# Mutating an antibody Fv against a Rhodospirillales response regulator

The target is a response regulator from Rhodospirillales, possibly a single domain of the protein.

Target sequence: MIDAPVKRVLVIDDDQGFRDFARDAALSQGWAVETAANGQGGCTAFTRFKPDVVVLDIVMPEMDGFEVLRWFAQSGAVAKFIVLTGYNPDYANAAEKLGGAMGLNQVQMLTKPVRLATLVAAIAG

Starting Fv: VH: EVQLQQSGAELARPGASVKLSCKASGYTFTKYDMQWVKQRPGQGLEWIGAIDPNTGVARYIQNFKGKATLTADKSSSTAYMQLSSLASEDSAVYYCARYAYYRGTHGMAYWGQGTSVTVSS VL: DIVMTQSPASLSMAIGEKVTIRCITSTDIEDFLNWYQQKPGEPPKLLISEATNRAPGVPSRFSSSGYGTDFVFTIENMLSEDVADYYCLQSYDLLETFGGGTKLEIK

Here is the predicted structure of the unmutated complex.
């Protein structure tokens, strides 16, 4: 069953180390995965790849992660969003509130650094 | 097994329209875009556009806006491309194709056999 | 539209020689670059996706590298069955574009 239905995971993060970590995690679970280094690549991939879950780092030095989240909300995106933040809980609260106000239906916040098991559980849940 | 079966060759006069079909089987039709590609005799590949069969939303490269219209019928798992106002430059083989997303593959791995369209005066 | 400049347009190589084809993009496309092979009378066949990943069943003599704007496709040890047209494709943009193609022949 080469083309059997599997969970599709999109990872948007400007850090190649994290993209590789998340890709390996998703592949180890038998999920399909695509990664993007910036918001534009992420938006393009979302449209074509049609992910079930989006892992988004909102702290990207070249692009405001809130702008990416806004784009998803305005596009009517239907997916689970796992939003990664640094160590600032106020930033996480702001992102979650903004996502909810914009109509995203599933948003889960995680703080980096994230352990493999935690990331896998969030994507699976 | 994923299969894309395209409709037969078309012979048309200038100014006419033709509607090509691509019947999909072996997968969940609404989970993937359907891509369309043109190739004139002895020429390279041209990407035309794609349609999301779940929403019916299509996108087109600029040269094909107004020339090609993409639609999809969920009940029959069939994608369509209508070519309007046919001219000699529209004589080509037209392919439908679908992306694969397995084992690190991210590209058009499944192709129809192609439909030849000939526009003759 | 993202412009794809593929070179050379045609190439004649002897059996066993190394084939090199380049694709230069008008903007940074990260690794969203695919390579296709097309033999006469057949639809295109995906060889490589995301710049470096060989599709299942593609022989290891086919490889590719690159990131950003400059991509290279290589066939080590050319065989007669490698006679075909080759195309790069960018999928970074929702509006995808092919390179102009390279006709590979035996000489």
């Amino acid at each position: 069953m080469i083309d059997a239905p599997v969970k599709r995971v999109l990872v948007i993060d400007d850090d190649q180390g994290f993209r590789d970590f998340a890709r390996d995690a998703a592949l180890s679970q038998g999920w399909a995965v695509e990664t993007a280094a910036n918001g534009q690549g992420g938006c393009t991939a979302f449209t074509r790849f049609k992910p079930d879950v989006v892992v988004l780092d909102i702290v990207m030095p070249e692009m405001d992660g809130f702008e990416v989240l806004r784009w998803f909300a305005q596009s009517g995106a239907v997916a689970k969003f796992i939003v990664l933040t640094g160590y600032n809980p106020d930033y996480a609260n702001a992102a979650e509130k903004l996502g909810g106000a914009m109509g995203l239906n599933q948003v889960q916040m995680l703080t980096k650094p994230v352990r493999l098991a935690t990331l896998v559980a969030a994507i699976a849940g | 097994e994923v299969q894309l079966q395209q409709s037969g060759a078309e012979l048309a006069r200038p100014g006419a329209s033709v509607k090509l079909s691509c019947k999909a089987s072996g997968y969940t039709f609404t989970k993937y875009d359907m891509q369309w590609v043109k190739q004139r005799p002895g020429q390279g590949l041209e990407w035309i556009g794609a349609i999301d069969p779940n929403t019916g939303v299509a996108r087109y490269i600029q040269n094909f806006k107004g020339k090609a219209t993409l639609t999809a019928d969920k009940s029959s798992s069939t994608a369509y491309m209508q070519l309007s106002s046919l001219a000699s430059e529209d004589s080509a083989v037209y392919y439908c194709a679908r992306y694969a997303y397995y084992r690190g593959t991210h590209g058009m791995a499944y192709w129809g056999q192609g439909t030849s369209v000939t526009v003759s005066s | 539209d993202i412009v794809m400049t593929q070179s050379p347009a045609s190439l004649s190589m002897a059996i066993g020689e190394k084939v090199t084809i380049r694709c230069i993009t008008s903007t940074d496309i990260e690794d969203f670059l695919n390579w296709y092979q097309q033999k006469p009378g057949e639809p295109p066949k995906l060889l490589i996706s995301e710049a470096t990943n060989r599709a299942p069943g593609v022989p290891s003599r086919f490889s590719s590298s690159g990131y950003g704007t400059d991509f290279v496709f290589t066939i080590e040890n050319m065989l007669s069955e490698d006679v075909a047209d080759y195309y790069c494709l960018q999928s970074y943009d929702l509006l995808e574009t092919f390179g102009g193609g390279t006709k590979l022949e035996i000489k």

All structures and outcomes here are in silico predictions of binding, with nothing measured. Residues are numbered sequentially along each chain, and the antibody's are marked VH or VL.

The starting design sits over a target helix carrying G41, T44, T47 and R48, along with nearby strands and loops. VH Y99, VH Y101, VL S91 and VL E96 gather around target R48, while VH D33 and VH D52 form salt bridges with target K50. VH K31 and VH Y32 meet target R8 on a strand. Toward the edges, VH R98 pairs with target D3 and VL E50 with target R23.

## 1. VH Y27F and VL Y92H

With VH Y27F and VL Y92H, the design ranks worse than the start. VH Y27 in CDR-H1 only grazes target D3, whereas VL Y92 in CDR-L3 hydrogen-bonds to target N38 and packs against G41. The shorter histidine may not reproduce those contacts, but the variant has no reliable pose and either mutation could be responsible. The start remains the running best.

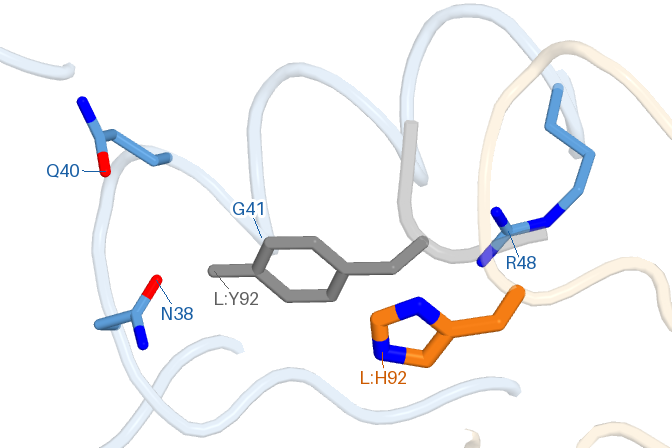
VL Y92H near target N38, Q40, G41 and R48, with the old side chain gray, the new one orange and target residues blue. In every panel, a dashed line is a polar contact in that particular model; the text follows the consensus of the predictions, so the two can differ.

## 2. VL S91D

VL S91D leaves the ranking about the same. This CDR-L3 position hydrogen-bonds to target R48 through its backbone, a bond that survives the swap. The aspartate also packs against R48, but forms no salt bridge in this model despite its complementary charge. It is not kept.

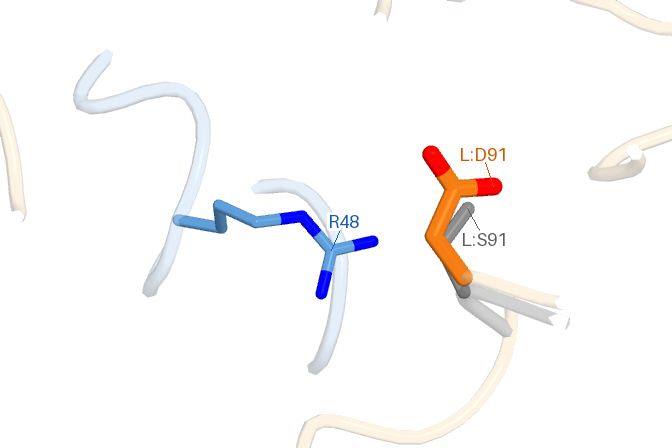
VL S91D beside target R48.

## 3. VH D33Y, D52Y and Y99R

The combination of VH D33Y, D52Y and Y99R is predicted to be severely damaging. The tyrosines replace the CDR-H1 and CDR-H2 carboxylates that pair with target K50, and the arginine puts a positive charge where a CDR-H3 ring lay against target R48. Lost attraction and added repulsion are both plausible causes. No dependable complex emerges, and the mutations are dropped.

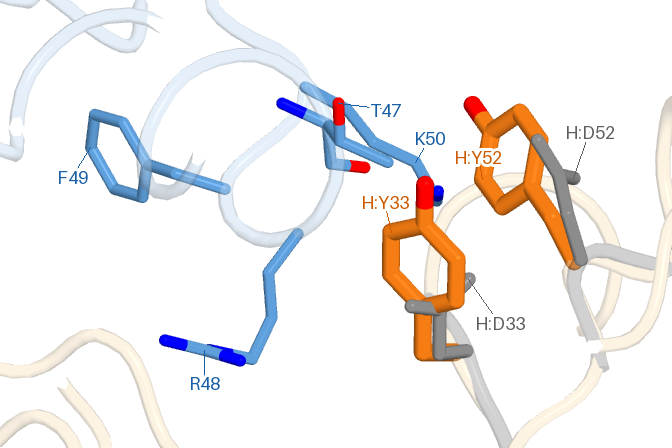
VH D33Y and D52Y laid onto the earlier design's pose, with target T47, R48, F49 and K50.

## 4. VH T28S

The predicted effect of VH T28S is neutral. Neither threonine nor serine at this CDR-H1 position makes lasting contact with the target, which probably explains why losing a methyl group matters so little. The threonine stays.

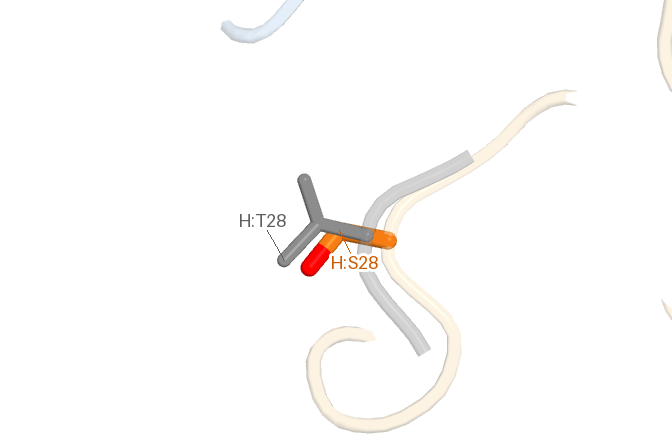
VH T28S, with no target residue close enough to draw.

## 5. VH Y102T, H106Y and M108I

A design carrying VH Y102T, H106Y and M108I ranks far lower. All lie in CDR-H3, where VH Y102 packs against target I2, VH H106 bonds to the backbone of target V33 and rests on E34, and VH M108 has no stable target contact. The mutations could cost packing or reshape the loop, but the pose is too uncertain to tell. None is kept.

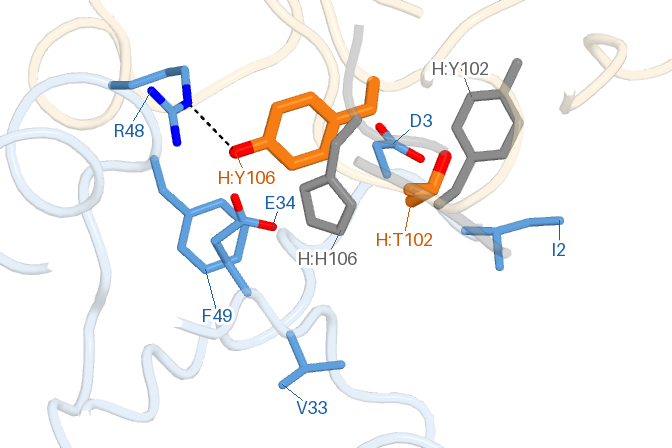
VH H106Y and Y102T with target I2, D3, V33, E34, R48 and F49.

## 6. VH Y32H and N54F

Together, VH Y32H and N54F underperform badly in silico. VH Y32 both hydrogen-bonds to and packs against target R8, and histidine offers a smaller ring. VH N54 has no steady contact, though a phenylalanine there adds bulk to CDR-H2 near the K50-binding aspartate. The model cannot place this variant with confidence, so the cause stays open and the start is retained.

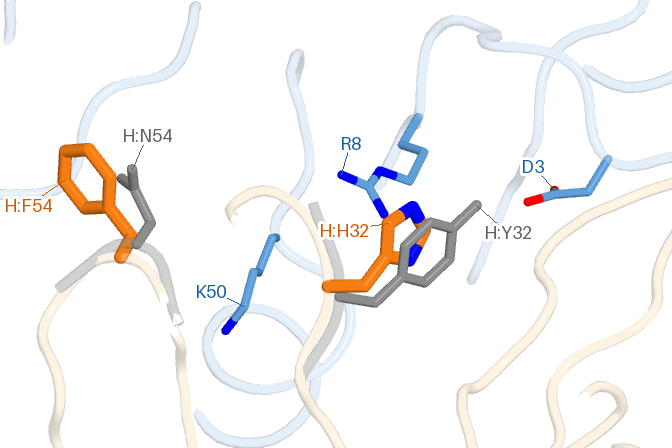
VH Y32H and N54F with target D3, R8 and K50.

## 7. VH D52E

On its own, VH D52E ranks far worse. The original aspartate forms a salt bridge with target K50, and glutamate keeps the charge while adding a methylene. That small change leaves no convincing pose, which suggests that the site needs a carboxylate at a particular reach. The aspartate stays.

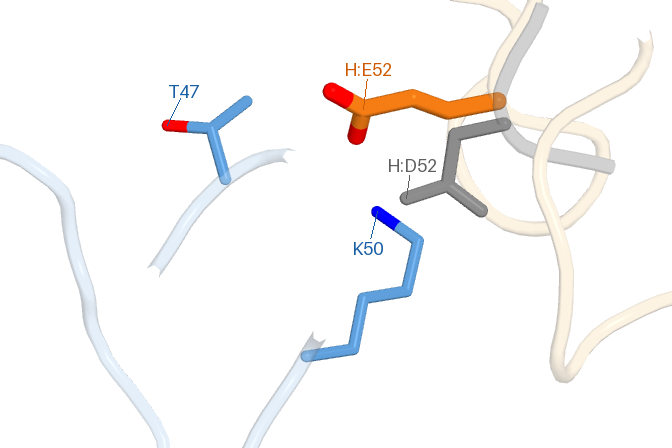
VH D52E near target T47 and K50.

## 8. VH Y32F, Y99S and Y102V

The predicted effect of VH Y32F, Y99S and Y102V is strongly negative. The first removes the hydroxyl available to bond with target R8, and the others remove rings that pack against target R48 and I2. Serine and valine cover much less surface, a possible reason that no trustworthy pose is found. The mutations are discarded without any one being singled out.

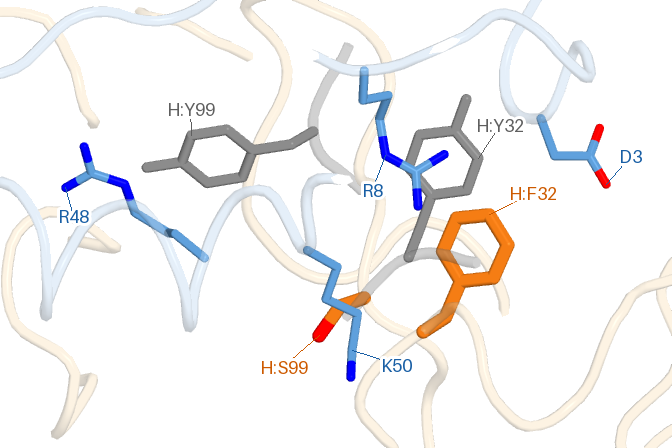
VH Y32F and Y99S with target D3, R8, R48 and K50.

## 9. VH D33S and Y101L

Pairing VH D33S with Y101L drops the design far below the running best. Serine cannot replace the salt bridge from VH D33 to target K50. Leucine lacks both the hydroxyl and the ring of VH Y101, which bonds to the backbone of target R48 and packs against F49. Either loss might explain why the docking becomes uncertain, and neither mutation is carried forward.

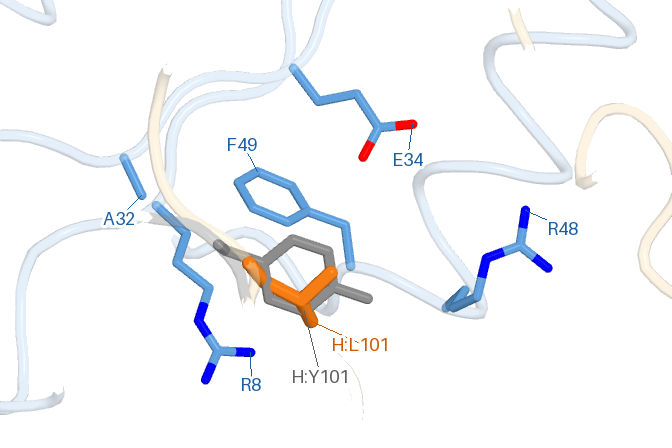
VH Y101L laid onto the earlier design's pose, with target R8, A32, E34, R48 and F49.

## 10. VH K31R and R103K

With VH K31R and R103K, the design ranks far better. In CDR-H1, VH R31 preserves the lysine's backbone hydrogen bond to target R8 and its salt bridge with target D52. It adds a hydrogen bond to the backbone of target K50, although its charge also comes close to that of R8.

VH position 103 in CDR-H3 has no steady target contact before or after. The broader hydrogen-bonding group of VH R31 is therefore the likelier source of the gain, but it is not tested alone. Both mutations enter the new running best.

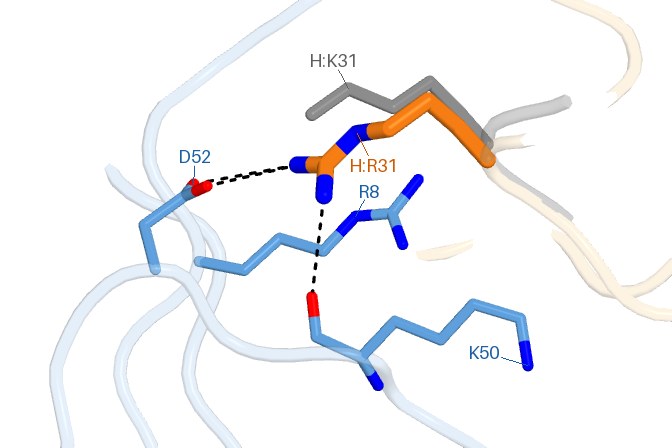
VH K31R with target R8, K50 and D52.

## 11. VH H106Y and VL E30L

VH H106Y with VL E30L is predicted to be tolerated, with no clear gain. The tyrosine gives up the histidine's bond to the target V33 backbone, keeps its packing on E34 and F49, and now bonds to and packs against R48. In CDR-L1, leucine packs on target A37, which the glutamate only brushed.

Elsewhere, VL Y92 gains a hydrogen bond to target N38 while VH R31 loses its bond to the target K50 backbone. These exchanges may cancel out, and the running best is unchanged.

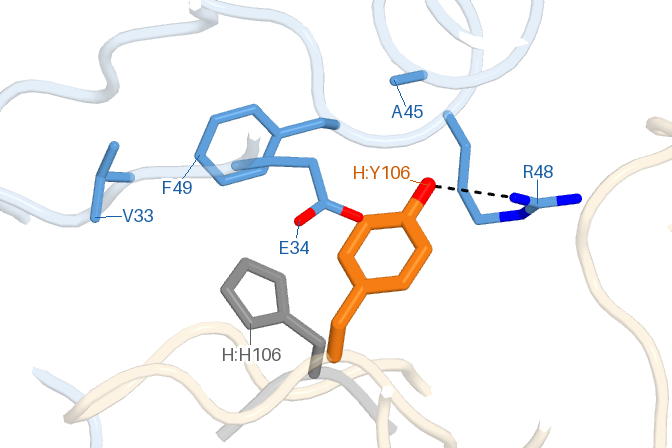
VH H106Y with target V33, E34, A45, R48 and F49.

## 12. VH Y32F and VL Y92F

Combining VH Y32F and VL Y92F makes little difference to the ranking. VH F32 loses the hydrogen bond to target R8 but still packs against it. VL Y92 only skims target N38 and T44 in the running best, and phenylalanine likewise skims T44.

Both hydroxyls seem dispensable here. That points toward VH Y99S or Y102V as the trouble in design 8, although the background differs. The tyrosines stay.

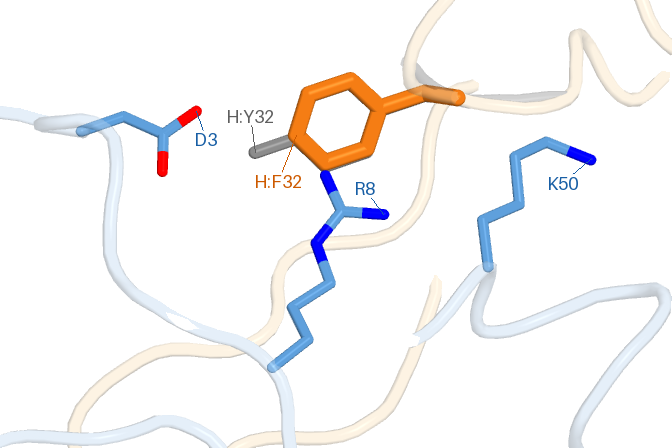
VH Y32F with target D3, R8 and K50.

## 13. VH H106S, VL S91D and VL D93S

The design with VH H106S, VL S91D and VL D93S outperforms the running best in silico. VH S106 trades the histidine's packing and its bond to the target V33 backbone for a hydrogen bond to target E34. VL D91 keeps its backbone bond to target R48, packs against it and this time forms a salt bridge. VL S93 loses the backbone bond that aspartate made to R48, while VL E30 gains bonds to target N38 and the A37 backbone.

Since VL S91D alone was neutral in design 2, any benefit from it probably depends on its surroundings, perhaps on removing the nearby negative charge. All three mutations are carried forward.

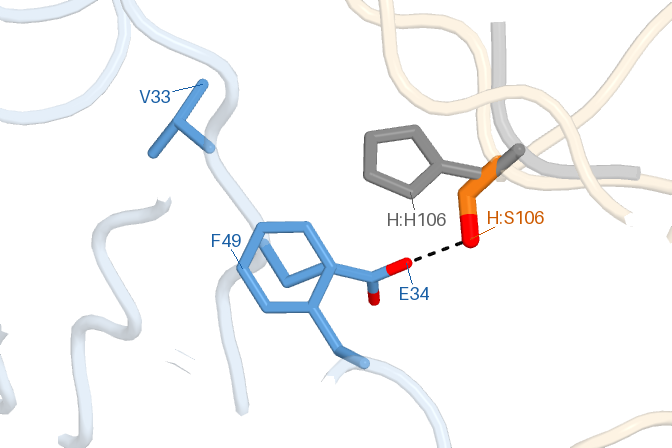
VH H106S with target V33, E34 and F49.

## 14. VH G26T

VH G26T ranks level with the running best. The glycine at this edge of CDR-H1 makes only glancing contact with target D3, and threonine makes none that persists. The position appears to contribute little, and glycine is retained.

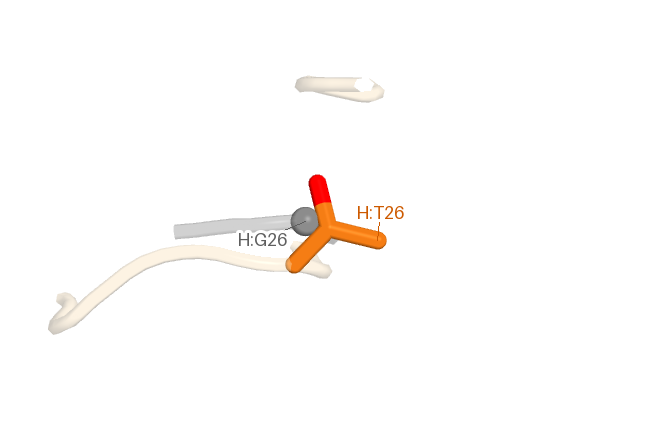
VH G26T, with no target residue within drawing range.

## 15. VL E30T

VL E30T is predicted to be advantageous. The glutamate packed on target A37 and hydrogen-bonded to its backbone and to N38, whereas threonine only brushes this loop. Meanwhile VL F32 gains packing on target A36 and VH Y101 on target E34, and VH R31 loses its bond to the target K50 backbone.

The contacts do not clearly explain the gain. A small, uncharged polar side chain may let neighbouring rings settle better, which would be consistent with the larger leucine bringing no gain in design 11. This becomes the running best.

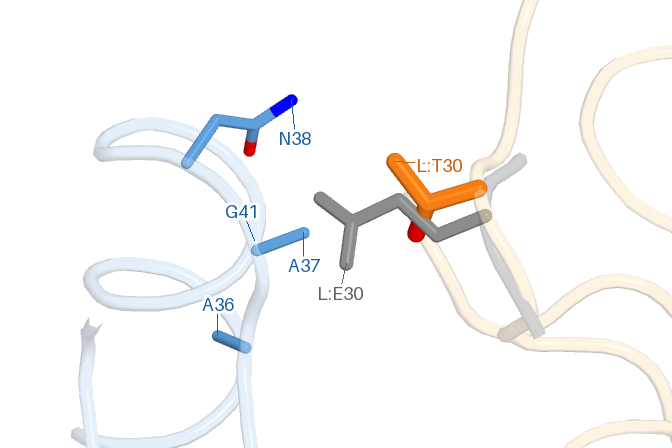
VL E30T with target A36, A37, N38 and G41.

## 16. VL N53Q

The ranking barely moves with VL N53Q. The asparagine in CDR-L2 lies at the fringe of target R23, and the longer glutamine finds no lasting contact. Little seems to be at stake at this position, and the mutation is not kept.

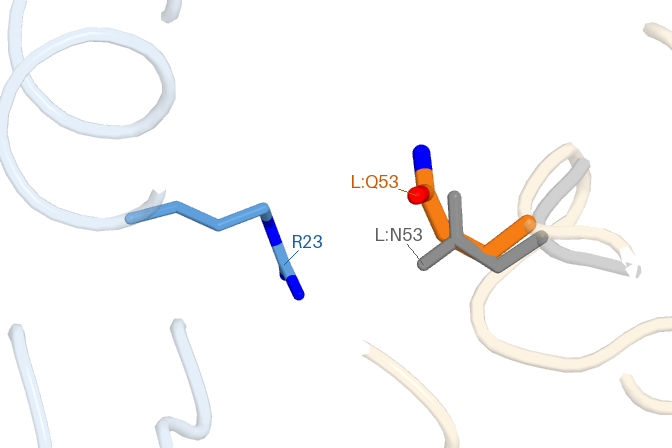
VL N53Q near target R23.

## 17. VH D52Y, Y99W and Y101N

With VH D52Y, Y99W and Y101N, the design ranks far lower. The mutations remove a carboxylate paired with target K50, enlarge the ring against R48, and replace the tyrosine that packs on E34 and F49 and bonds to the R48 backbone. No credible pose remains. Design 7 suggests that changing VH D52 could be enough, though the others may contribute. All are dropped.

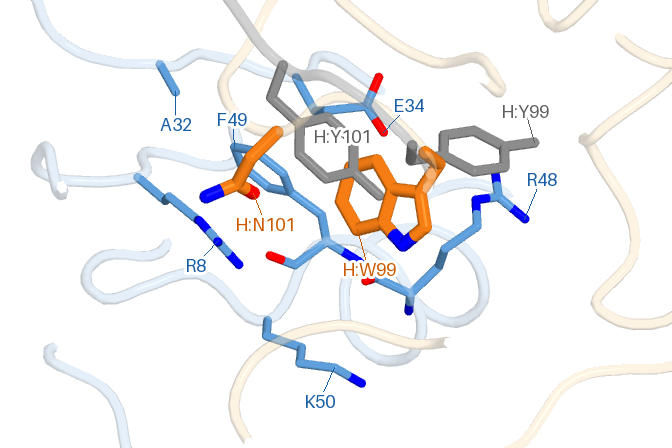
VH Y101N and Y99W laid onto the earlier design's pose, with target R8, A32, E34, R48, F49 and K50.

## The final design

Design 15 is the overall best, ranking far above the start with a confidently modelled interface. It carries VH K31R, R103K and H106S, and VL E30T, S91D and D93S.

Final Fv: VH: EVQLQQSGAELARPGASVKLSCKASGYTFTRYDMQWVKQRPGQGLEWIGAIDPNTGVARYIQNFKGKATLTADKSSSTAYMQLSSLASEDSAVYYCARYAYYKGTSGMAYWGQGTSVTVSS VL: DIVMTQSPASLSMAIGEKVTIRCITSTDITDFLNWYQQKPGEPPKLLISEATNRAPGVPSRFSSSGYGTDFVFTIENMLSEDVADYYCLQDYSLLETFGGGTKLEIK

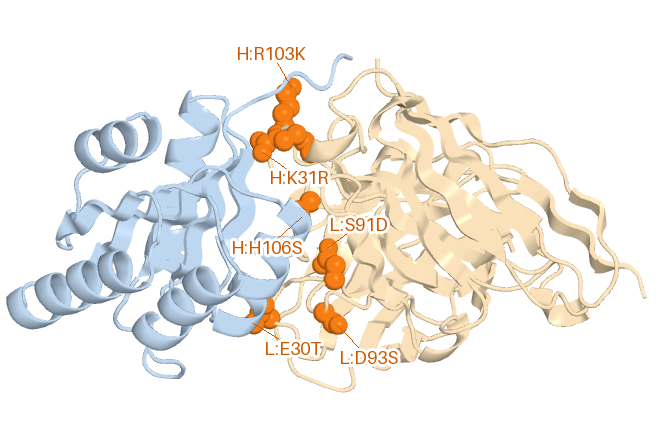
The final complex, with the target pale blue, the binder pale orange and side chains that differ from the start as orange spheres.

## What this target wants from a binder

The predictions favor short acids and aromatic rings around target K50 and R48. VH D33 and VH D52 pair with K50, and even glutamate is a poor substitute at VH 52. VL D91 and VL E96 pair with R48, while VH Y99 packs against it and VH Y101 bonds to its backbone and covers target E34 and F49.

At target R8 and D52, the favored arrangement is arginine at VH 31 beside a tyrosine or phenylalanine at VH 32. Small polar residues suit VL 30 and, as part of a combination, VH 106 and VL 93. The modelled rim also includes salt bridges from VH R98 to target D3 and from VL E50 to target R23, and packing of VL L94 on target T44 and T47, none of them tested by mutation.

The predictions argue against lengthening or removing the acids at target K50, and against replacing VH Y99, Y101 or Y102. Apart from VH D52E, those warnings rest on combined mutations. The substitutions tried at VH 26, VH 28 and VL 53, away from the main contacts, are predicted to change little.